User: The target is an RNA methyltransferase from Alphaproteobacteria, possibly one domain of it: MRGYFGIGVERISKIMNIGSLFRSAHAFGASFIFTIGANYTFREGQKSDTSHALEHIPFYSFPDASSFSLPKGCNLVAVELLDGALDLPNFYHPQQAAYILGPERGQLSKELLDRCDYNIKIPTKFCINLGIAGSIVMYDRLQSHNKLARHQDRSLKKQGNTLLSKTKQGLPDNKDVLRNNPTID

The starting design is a 94-residue minibinder: SKEKKKELKEVIKQGKKDLKVAIKEFKKLIGNDKDLKKLEKLLKKVLKDVTIKTLEKALNQLMKVVMTDDKKQFEVLVEIMFIILRIYTKMIAQ

A model of the two together, with the target as the first chain:
């Protein structure tokens, strides 16, 4: 079964904060992007230089958490920047995942958190921009799954052009990675 | 552990080499753009002192400029972002 991921935000109030996240999602090979309860429509974001992301990956807008749904078998992963959760470096990314970030000011709604299969955090002392937080999570997924599917995932190379040779990442062979980071389950 | 610290040092060493090369390409694309010039300054600070703080400052500026409509700028900025993220994610794994 092929892995895929989506990334989205709940209750974002500033469209510029979404644009950089979704532009990055395209670069990381996300299968879809979404919003839940956004104060701005994505059409307003298109007028502010976000249009290229919309041309390349499907976008879904949900009015609220109760209307939100995912494909069957897709795990919902909350990214909490401040609270207790699994540290990102220790997280085994599901094969089918949707990552959800909260508003820059505040937390994910309780309703949405109760539906999450996992809660993860980036272990840093500083508040970090929403786009950065999402990019860190997506890169960590890419790194983890790239080690397991190195010969099969050509789309990541084309998105990054000359970015990071897999051999230059200093990674051990796939056998050692599986022992130290068992993400295949 | 000692092996993780050794791996981090190698990632930082290779990341700095890759970053120097990427900055040379990036510099050709800056022109008179104030925000791109600020990014160049922040990337040079990363080269001098690789820390969580210098990496996060560079990433924050990257998020401001990654929205460019210039395809060549975008490709170089994504390359730089991946270099910075590789170092950053290895550091937070310590």
């Amino acid at each position: 079964m092929r892995g895929y991921f989506g990334i989205g935000v709940e209750r974002i109030s500033k469209i510029m904060n979404i644009g950089s996240l979704f532009r990055s999602a395209h670069a990381f090979g996300a299968s879809f992007i979404f919003t839940i309860g956004a104060n701005y429509t994505f059409r307003e974001g298109q007028k502010s230089d976000t249009s290229h992301a919309l041309e390349h990956i499907p976008f879904y807008s949900f009015p609220d958490a109760s209307s939100f749904s995912l494909p069957k078998g897709c795990n919902l992963v909350a990214v909490e920047l401040l609270d207790g959760a699994l540290d990102l470096p220790n997280f085994y990314h599901p094969q089918q995942a949707a990552y959800i970030l909260g508003p820059e000011r505040g937390q994910l709604s309780k309703e949405l958190l109760d539906r999450c299969d996992y809660n993860i955090k980036i272990p840093t002392k500083f508040c970090i921009n929403l786009g950065i937080a999402g990019s860190i999570v997506m890169y960590d997924r890419l790194q983890s799954h790239n080690k397991l599917a190195r010969h099969q995932d050509r789309s990541l190379k084309k998105q990054g052009n000359t970015l990071l040779s897999k051999t230059k990442q200093g990674l051990p062979d796939n056998k050692d990675v599986l022992r130290n980071n068992p993400t295949i389950d | 552990s000692k092996e993780k610290k050794k791996e981090l040092k190698e990632v930082i060493k290779q990341g700095k080499k890759d970053l120097k090369v990427a900055i040379k390409e990036f510099k050709k694309l800056i022109g008179n753009d104030k925000d791109l010039k600020k990014l160049e300054k922040l990337l040079k600070k990363v080269l001098k002192d690789v820390t969580i703080k210098t990496l996060e400052k560079a990433l924050n500026q990257l998020m401001k400029v990654v929205m460019t409509d210039d395809k060549k700028q975008f490709e170089v900025l994504v390359e730089i972002m991946f270099i910075i993220l590789r170092i950053y994610t290895k550091m937070i794994a310590q």

How does it sit?

Advisor: All structures and binding effects here are inferred by computation, not observed. The binder uses its third and fourth helices and the loop between them. Its third helix lies against target Ser20, Gly131 and Ile132, and its loop reaches target Arg23, Asp49 and His52. Its fourth helix runs across a largely hydrophobic stretch, including target Ala27, Phe28, Ile136 and Tyr139, and ends near target Pro89 and Pro123. This design is the first baseline.

User: In the binder's fourth helix, Glu75 has no steady contact, while Phe82 rests on target Phe28, Tyr139, Leu142, Leu163 and Leu164. Would Glu75→Tyr with Phe82→Met tighten or loosen the grip?

Advisor: Loosen it, in the prediction. The pose shifts, Tyr75 finds no steady partner, and Met82 keeps only target Phe28 and Tyr139. Losing the broad ring may cost hydrophobic packing, though neither substitution is tested alone.

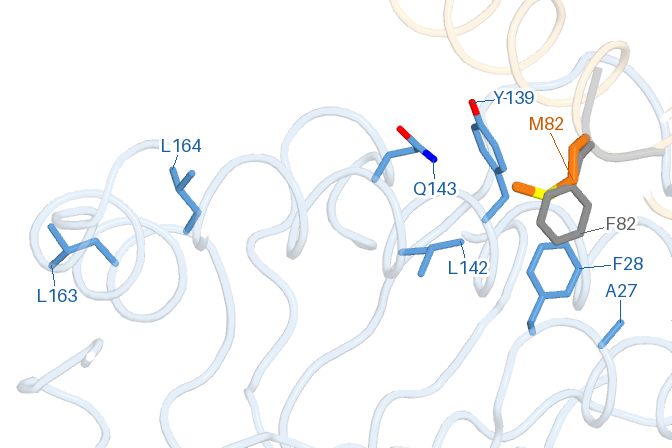
Phe82→Met near target Phe28, Tyr139 and Leu163, with the old side chain gray, the new one orange and target residues blue. Throughout, dashed lines are the polar contacts of just the one model drawn; a bond that most other predictions lack is treated as absent in the text.

User: In the same helix, Phe74 touches target Arg23, and Tyr88 touches target Ile136. Does Phe74→Asp with Tyr88→Phe weaken or strengthen binding?

Advisor: It weakens predicted binding sharply, leaving no reliable pose. Replacing a ring with a small charged group is more drastic than removing a hydroxyl, so Asp74 is the likelier cause.

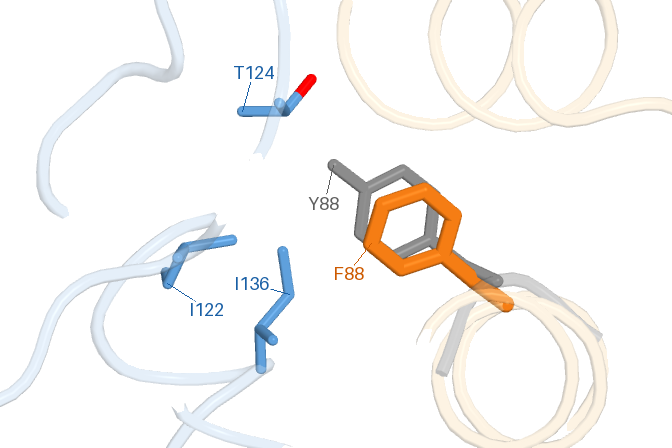
Tyr88→Phe beside target Ile122, Thr124 and Ile136.

User: Binder Leu85 sits against target Phe28, Ser135, Ile136 and Tyr139, one turn from Phe82 and its hydrophobic patch. Do Phe82→Leu and Leu85→Lys together raise, lower or preserve binding?

Advisor: They lower predicted binding greatly, and the binder cannot be placed with confidence. Lysine would put a charge among mostly nonpolar neighbors, and the smaller Leu82 may add to the loss.

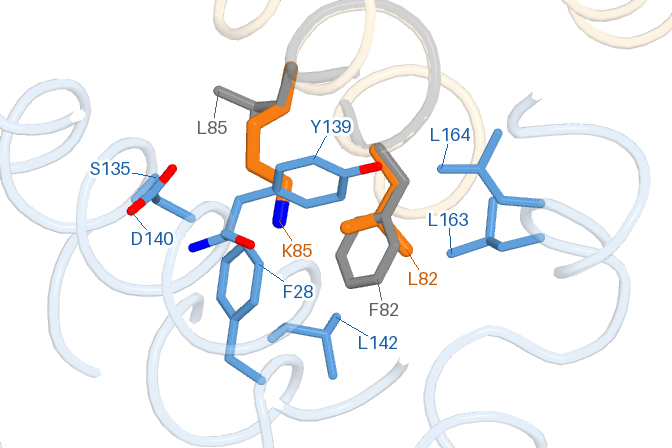
Phe82→Leu and Leu85→Lys, laid onto the earlier pose, near target Phe28, Ser135 and Tyr139.

User: Ile52, in the binder's third helix, touches target Phe126, and Glu79, in the fourth, touches target Leu163. Suppose we swap in Ile52→Glu and Glu79→Lys. Is that an upgrade?

Advisor: Yes, a predicted upgrade, and this design becomes the baseline. Neither new residue holds a steady contact, though the backbone of binder Val66 gains a hydrogen bond to target Arg23. The old contacts seem dispensable, but the local changes do not explain the gain.

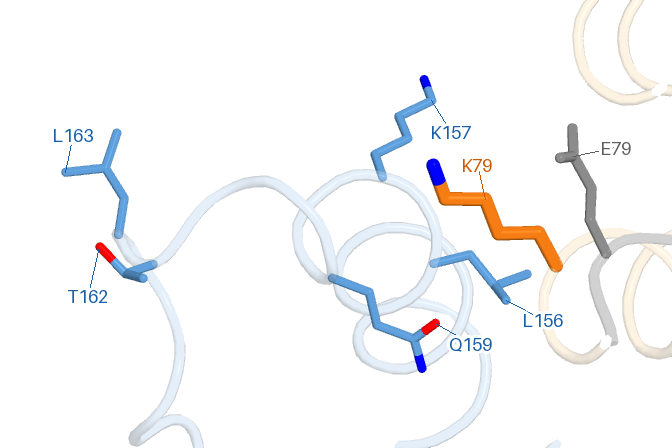
Glu79→Lys near target Lys157, Gln159 and Leu163.

User: Met63, in the binder's third helix, nestles against target Ser20, Gly131 and Ile132. What impact does Met63→Ile have on binding strength?

Advisor: Predicted strength drops steeply, with no dependable pose. Both residues are hydrophobic, so shape probably matters. Methionine is slim and flexible enough to approach the target's small serine and glycine, whereas isoleucine is shorter and branches beside the backbone.

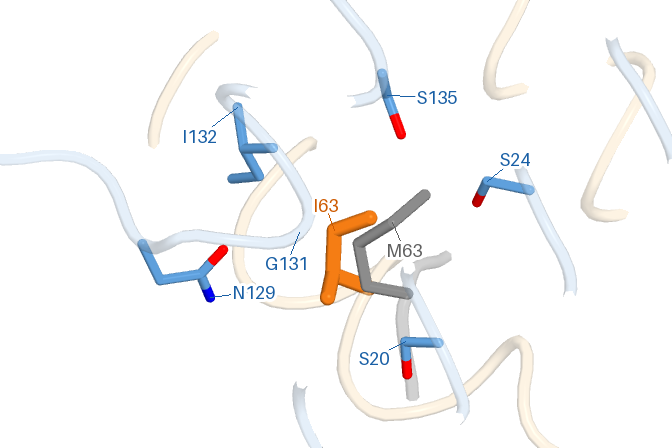
Met63→Ile among target Ser20, Gly131 and Ile132.

User: Met67, in the binder's loop, now touches target Gly19 and Ser20. Ala93, ending the fourth helix, touches target Pro89. Does Met67→Phe with Ala93→Phe sacrifice binding strength?

Advisor: No, predicted strength improves, and both substitutions join the baseline. Phe67 meets target Gly19, Arg23, Asp49 and Thr50, while Phe93 spreads over target Leu88, Pro89 and Pro123. Binder Phe74 and Thr89 pick up target Ala27 and Ile136 respectively, and binder Arg86 leaves target Tyr139. Aromatic rings pack well against prolines, which could favor Phe93, but the credit cannot be divided.

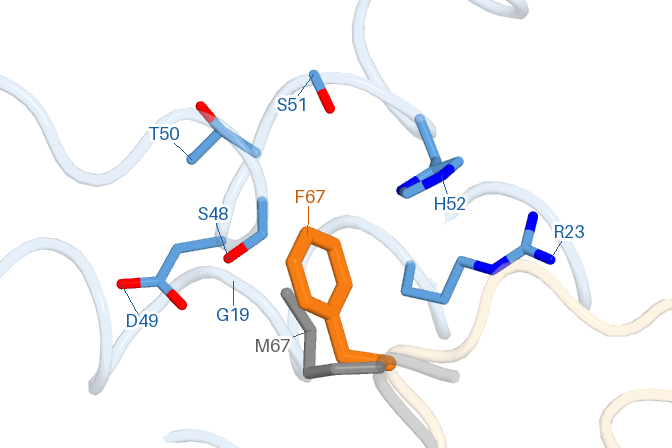
Met67→Phe near target Gly19, Arg23, Asp49 and Thr50.

User: Asn60, in the binder's third helix, touches target Ile132, and binder Leu85 now rests on target Ser135 and Tyr139. Would Asn60→Lys with Leu85→Phe tighten or loosen the grip?

Advisor: Loosen it considerably, by the prediction. Yet Lys60 adds target Asn129, and Phe85 adds target Phe28 and Ile136. Meanwhile the binder's loop rearranges its contacts: Phe67 trades target Gly19 and Thr50 for His26, and Thr68 loses a backbone hydrogen bond to target Arg23. Bulkier side chains may touch more while seating the binder less well.

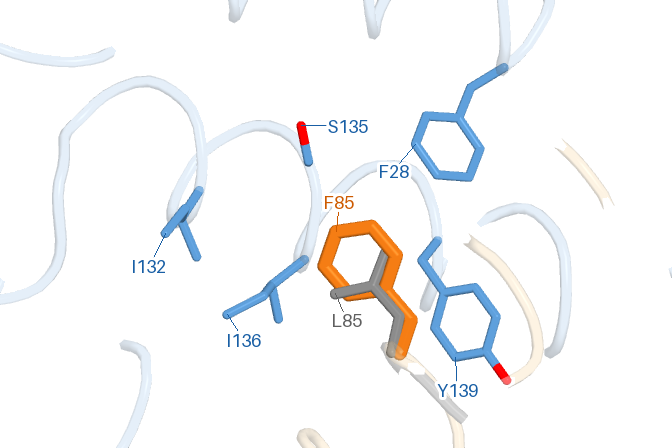
Leu85→Phe among target Phe28, Ser135, Ile136 and Tyr139.

User: From the same baseline contacts, does Asn60→Arg with Leu85→Ala weaken or strengthen binding?

Advisor: It is expected to weaken it severely, and no convincing pose emerges. Alanine could leave a gap beside target Tyr139, while the long, charged arginine may suit target Ile132 poorly.

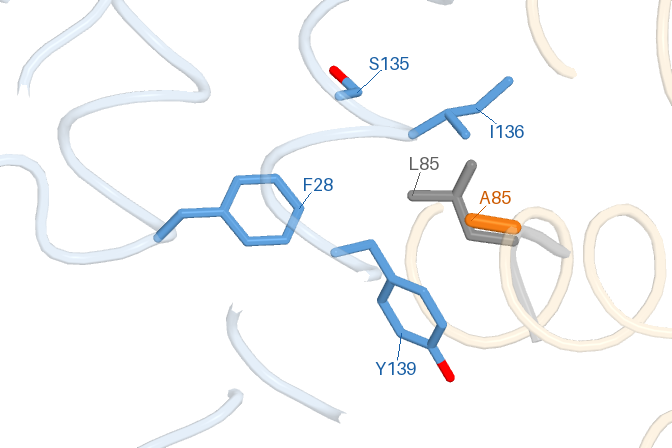
Leu85→Ala, laid onto the earlier pose, near target Ser135 and Tyr139.

User: Binder Phe67 contacts target Gly19, Arg23, Asp49 and Thr50, and Leu85 still meets target Ser135 and Tyr139. Do Phe67→Gln and Leu85→Gly raise, lower or preserve binding?

Advisor: They lower predicted binding drastically, leaving the placement uncertain. Glycine removes the packing side chain and tends to destabilize helices, which could be explanation enough. This pair therefore says little about Gln67.

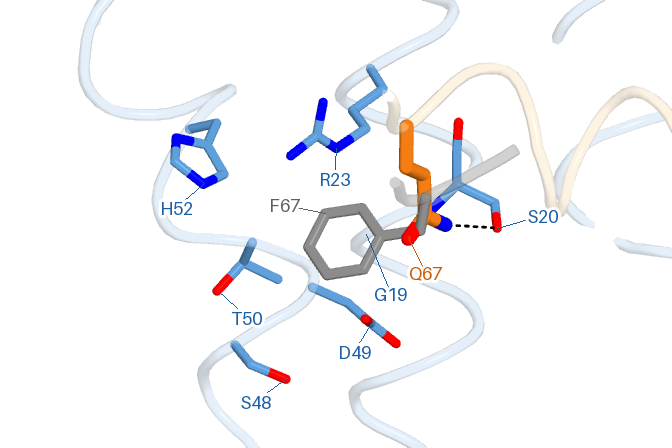
Phe67→Gln near target Gly19, Ser20, Arg23 and Asp49.

User: Leu59, in the binder's third helix, touches target Ile132, and Phe74 covers target Arg23 and Ala27. Would Leu59→Phe with Phe74→Tyr be an upgrade?

Advisor: No, a predicted downgrade. Phe59 adds target Ser135, while Tyr74 leaves its old partners to touch and hydrogen-bond with target His26. Binder Phe67 again shifts, and Thr68 loses its bond to target Arg23. The new hydrogen bond may not repay the disturbed packing.

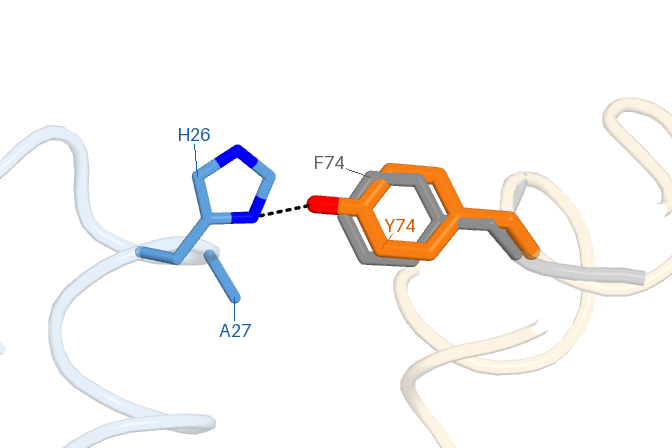
Phe74→Tyr near target His26 and Ala27, with the old binder laid onto the new pose.

User: Asp69, in the binder's loop, touches and hydrogen-bonds to target His52. What is the impact of Asp69→Lys together with Leu85→Pro, at the contact with target Ser135 and Tyr139?

Advisor: Computed binding strength falls a long way, with no trustworthy pose. Lysine cannot accept a hydrogen bond as aspartate does, and proline tends to kink a helix. Either could be responsible.

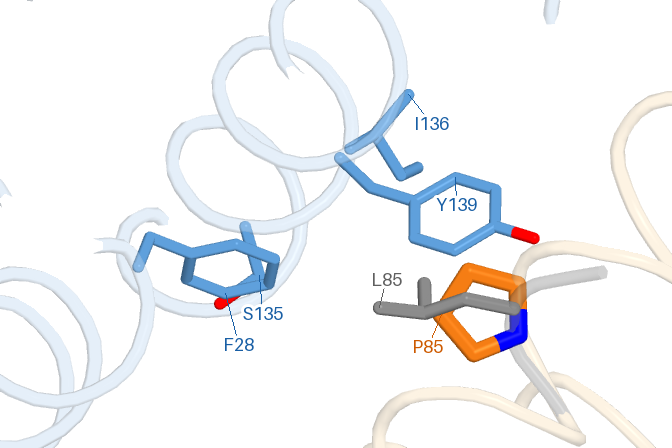
Leu85→Pro, laid onto the earlier pose, near target Phe28, Ser135 and Tyr139.

User: Binder Met63 now lies on target Ser20 and Gly131, and Phe74 on target Arg23 and Ala27. Does Met63→Trp with Phe74→Val sacrifice binding strength?

Advisor: Yes, a great deal of it, in the model. Trp63 keeps both partners, reaches target Leu21 and hydrogen-bonds to target Ser20. However, Val74 has no steady contact, and the binder's loop loses packing against target Thr50 and His52. Valine is probably too short, and tryptophan may crowd the space that methionine fits.

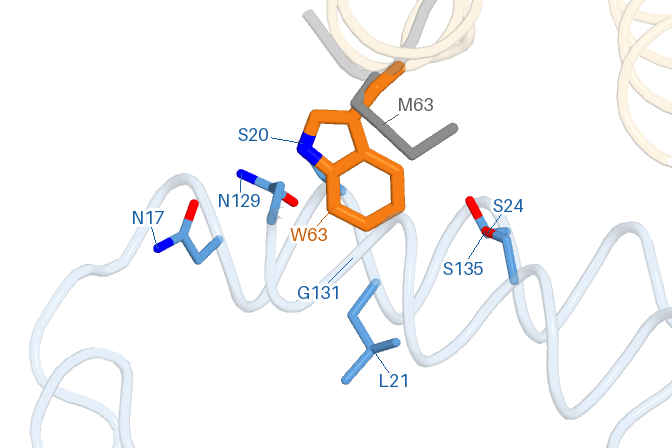
Met63→Trp near target Ser20, Leu21 and Gly131.

User: Binder Phe67 still lies against target Gly19, Arg23, Asp49 and Thr50. Would Phe67→Glu alone tighten or loosen the grip?

Advisor: Tighten it, as predicted, so Glu67 enters the baseline. It touches target Gly19 and Ser20 and hydrogen-bonds to the backbone of that serine. A well-placed polar contact seems to be worth more here than the ring's wider coverage.

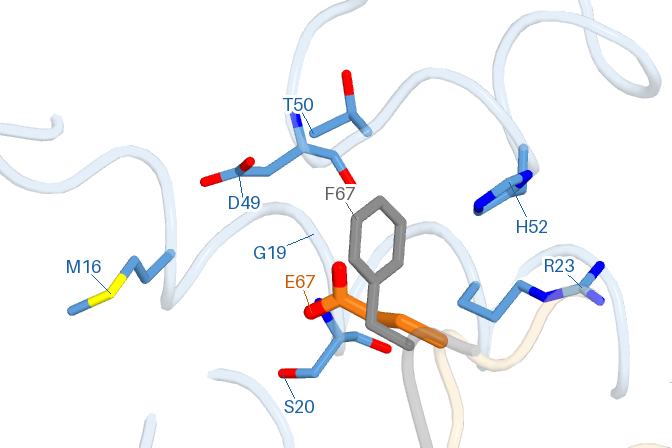
Phe67→Glu near target Gly19, Ser20 and Arg23.

User: Val78, in the binder's fourth helix, rests on target Ala27. Does Val78→Leu weaken or strengthen binding?

Advisor: It weakens predicted binding. Leu78 touches the same alanine and gains nothing. The contacts give no clear reason, though the longer side chain may fit less snugly.

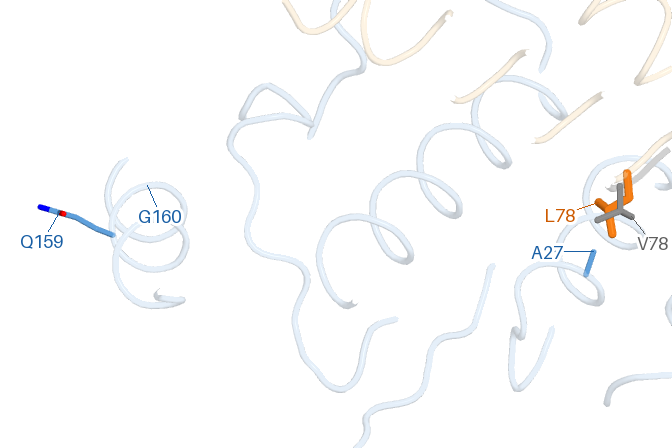
Val78→Leu beside target Ala27.

User: Thr89, further along that helix, touches target Ile136. Does Thr89→Pro raise, lower or preserve binding?

Advisor: It lowers modelled binding substantially. Pro89 of the binder keeps that contact, but binder Phe93 trades target Leu88 for Ile122, and binder Phe82 and Ile92 gain target Tyr139 and Thr124 respectively. Proline lacks the backbone hydrogen that a helix needs, so strain is a likelier cause than lost contact.

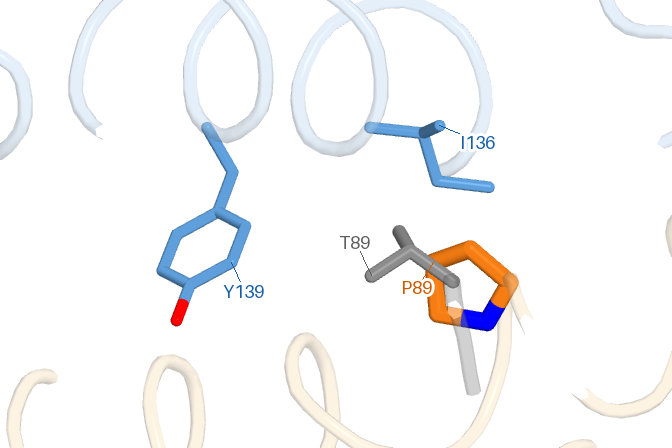
Thr89→Pro near target Ile136 and Tyr139.

User: Binder Asn60 only grazes target Asn129 and Ile132, while Phe93 covers target Leu88, Pro89 and Pro123. Would Asn60→Lys with Phe93→Arg be an upgrade?

Advisor: No, a large predicted downgrade. Lys60 rests on target Ile132. Arg93 forms a salt bridge with target Asp140 but keeps only Pro89 of its old partners. The pose shifts, and binder Val66 and Phe74 lose contacts. The salt bridge may not replace the hydrophobic cover, although Lys60 could share the blame.

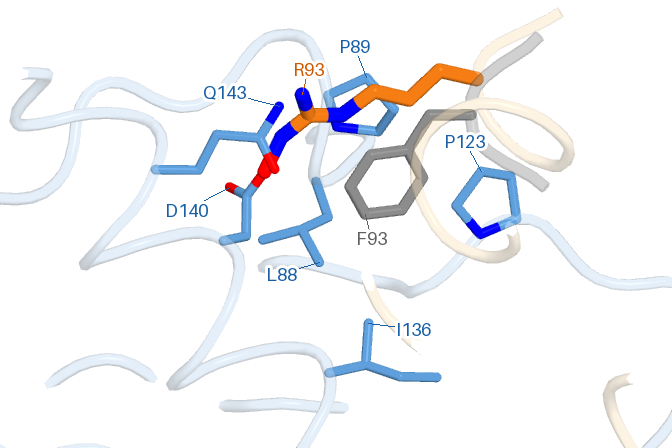
Phe93→Arg near target Leu88, Pro89, Pro123 and Asp140.

User: Which design comes out best, and what does this target want?

Advisor: The best carries Ile52→Glu, Met67→Glu, Glu79→Lys and Ala93→Phe: SKEKKKELKEVIKQGKKDLKVAIKEFKKLIGNDKDLKKLEKLLKKVLKDVTEKTLEKALNQLMKVVETDDKKQFEVLVKIMFIILRIYTKMIFQ

Its interface is confidently modelled, and its predicted binding is far better than the starting design's.

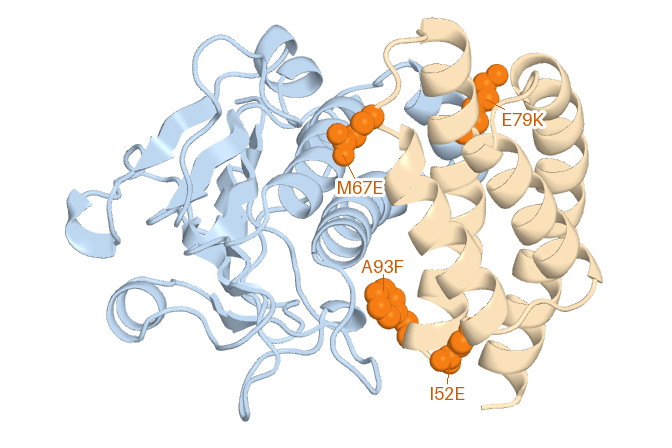
The final complex, with the target pale blue, the binder pale orange and side chains that differ from the start as orange spheres.

The predictions favor a fitted hydrophobic face on the binder's fourth helix: Phe74 over target Arg23 and Ala27, compact Val78 on Ala27, Met81 and Phe82 on target Phe28, and Leu85 against target Ser135 and Tyr139. Binder Tyr88 and Thr89 meet target Ile136, and Phe93 covers the target's proline patch. Every design replacing Leu85 fares far worse, though each carries a second substitution.

In the binder's third helix, they favor Leu59 on target Ile132 and slender Met63 against target Ser20 and Gly131. The loop suits polar contacts, with binder Glu67 bonding to the backbone of target Ser20, the Thr68 backbone bonding to target Arg23, and Asp69 beside target His52. Binder positions 52 and 79 tolerate charge.

The predictions argue against proline in the fourth helix, branching at position 63, extra bulk at 78 and, less certainly, charge at 60, 74, 85 or 93. They favor side chains that fit while preserving their neighbors' contacts over ones that simply touch more of the target.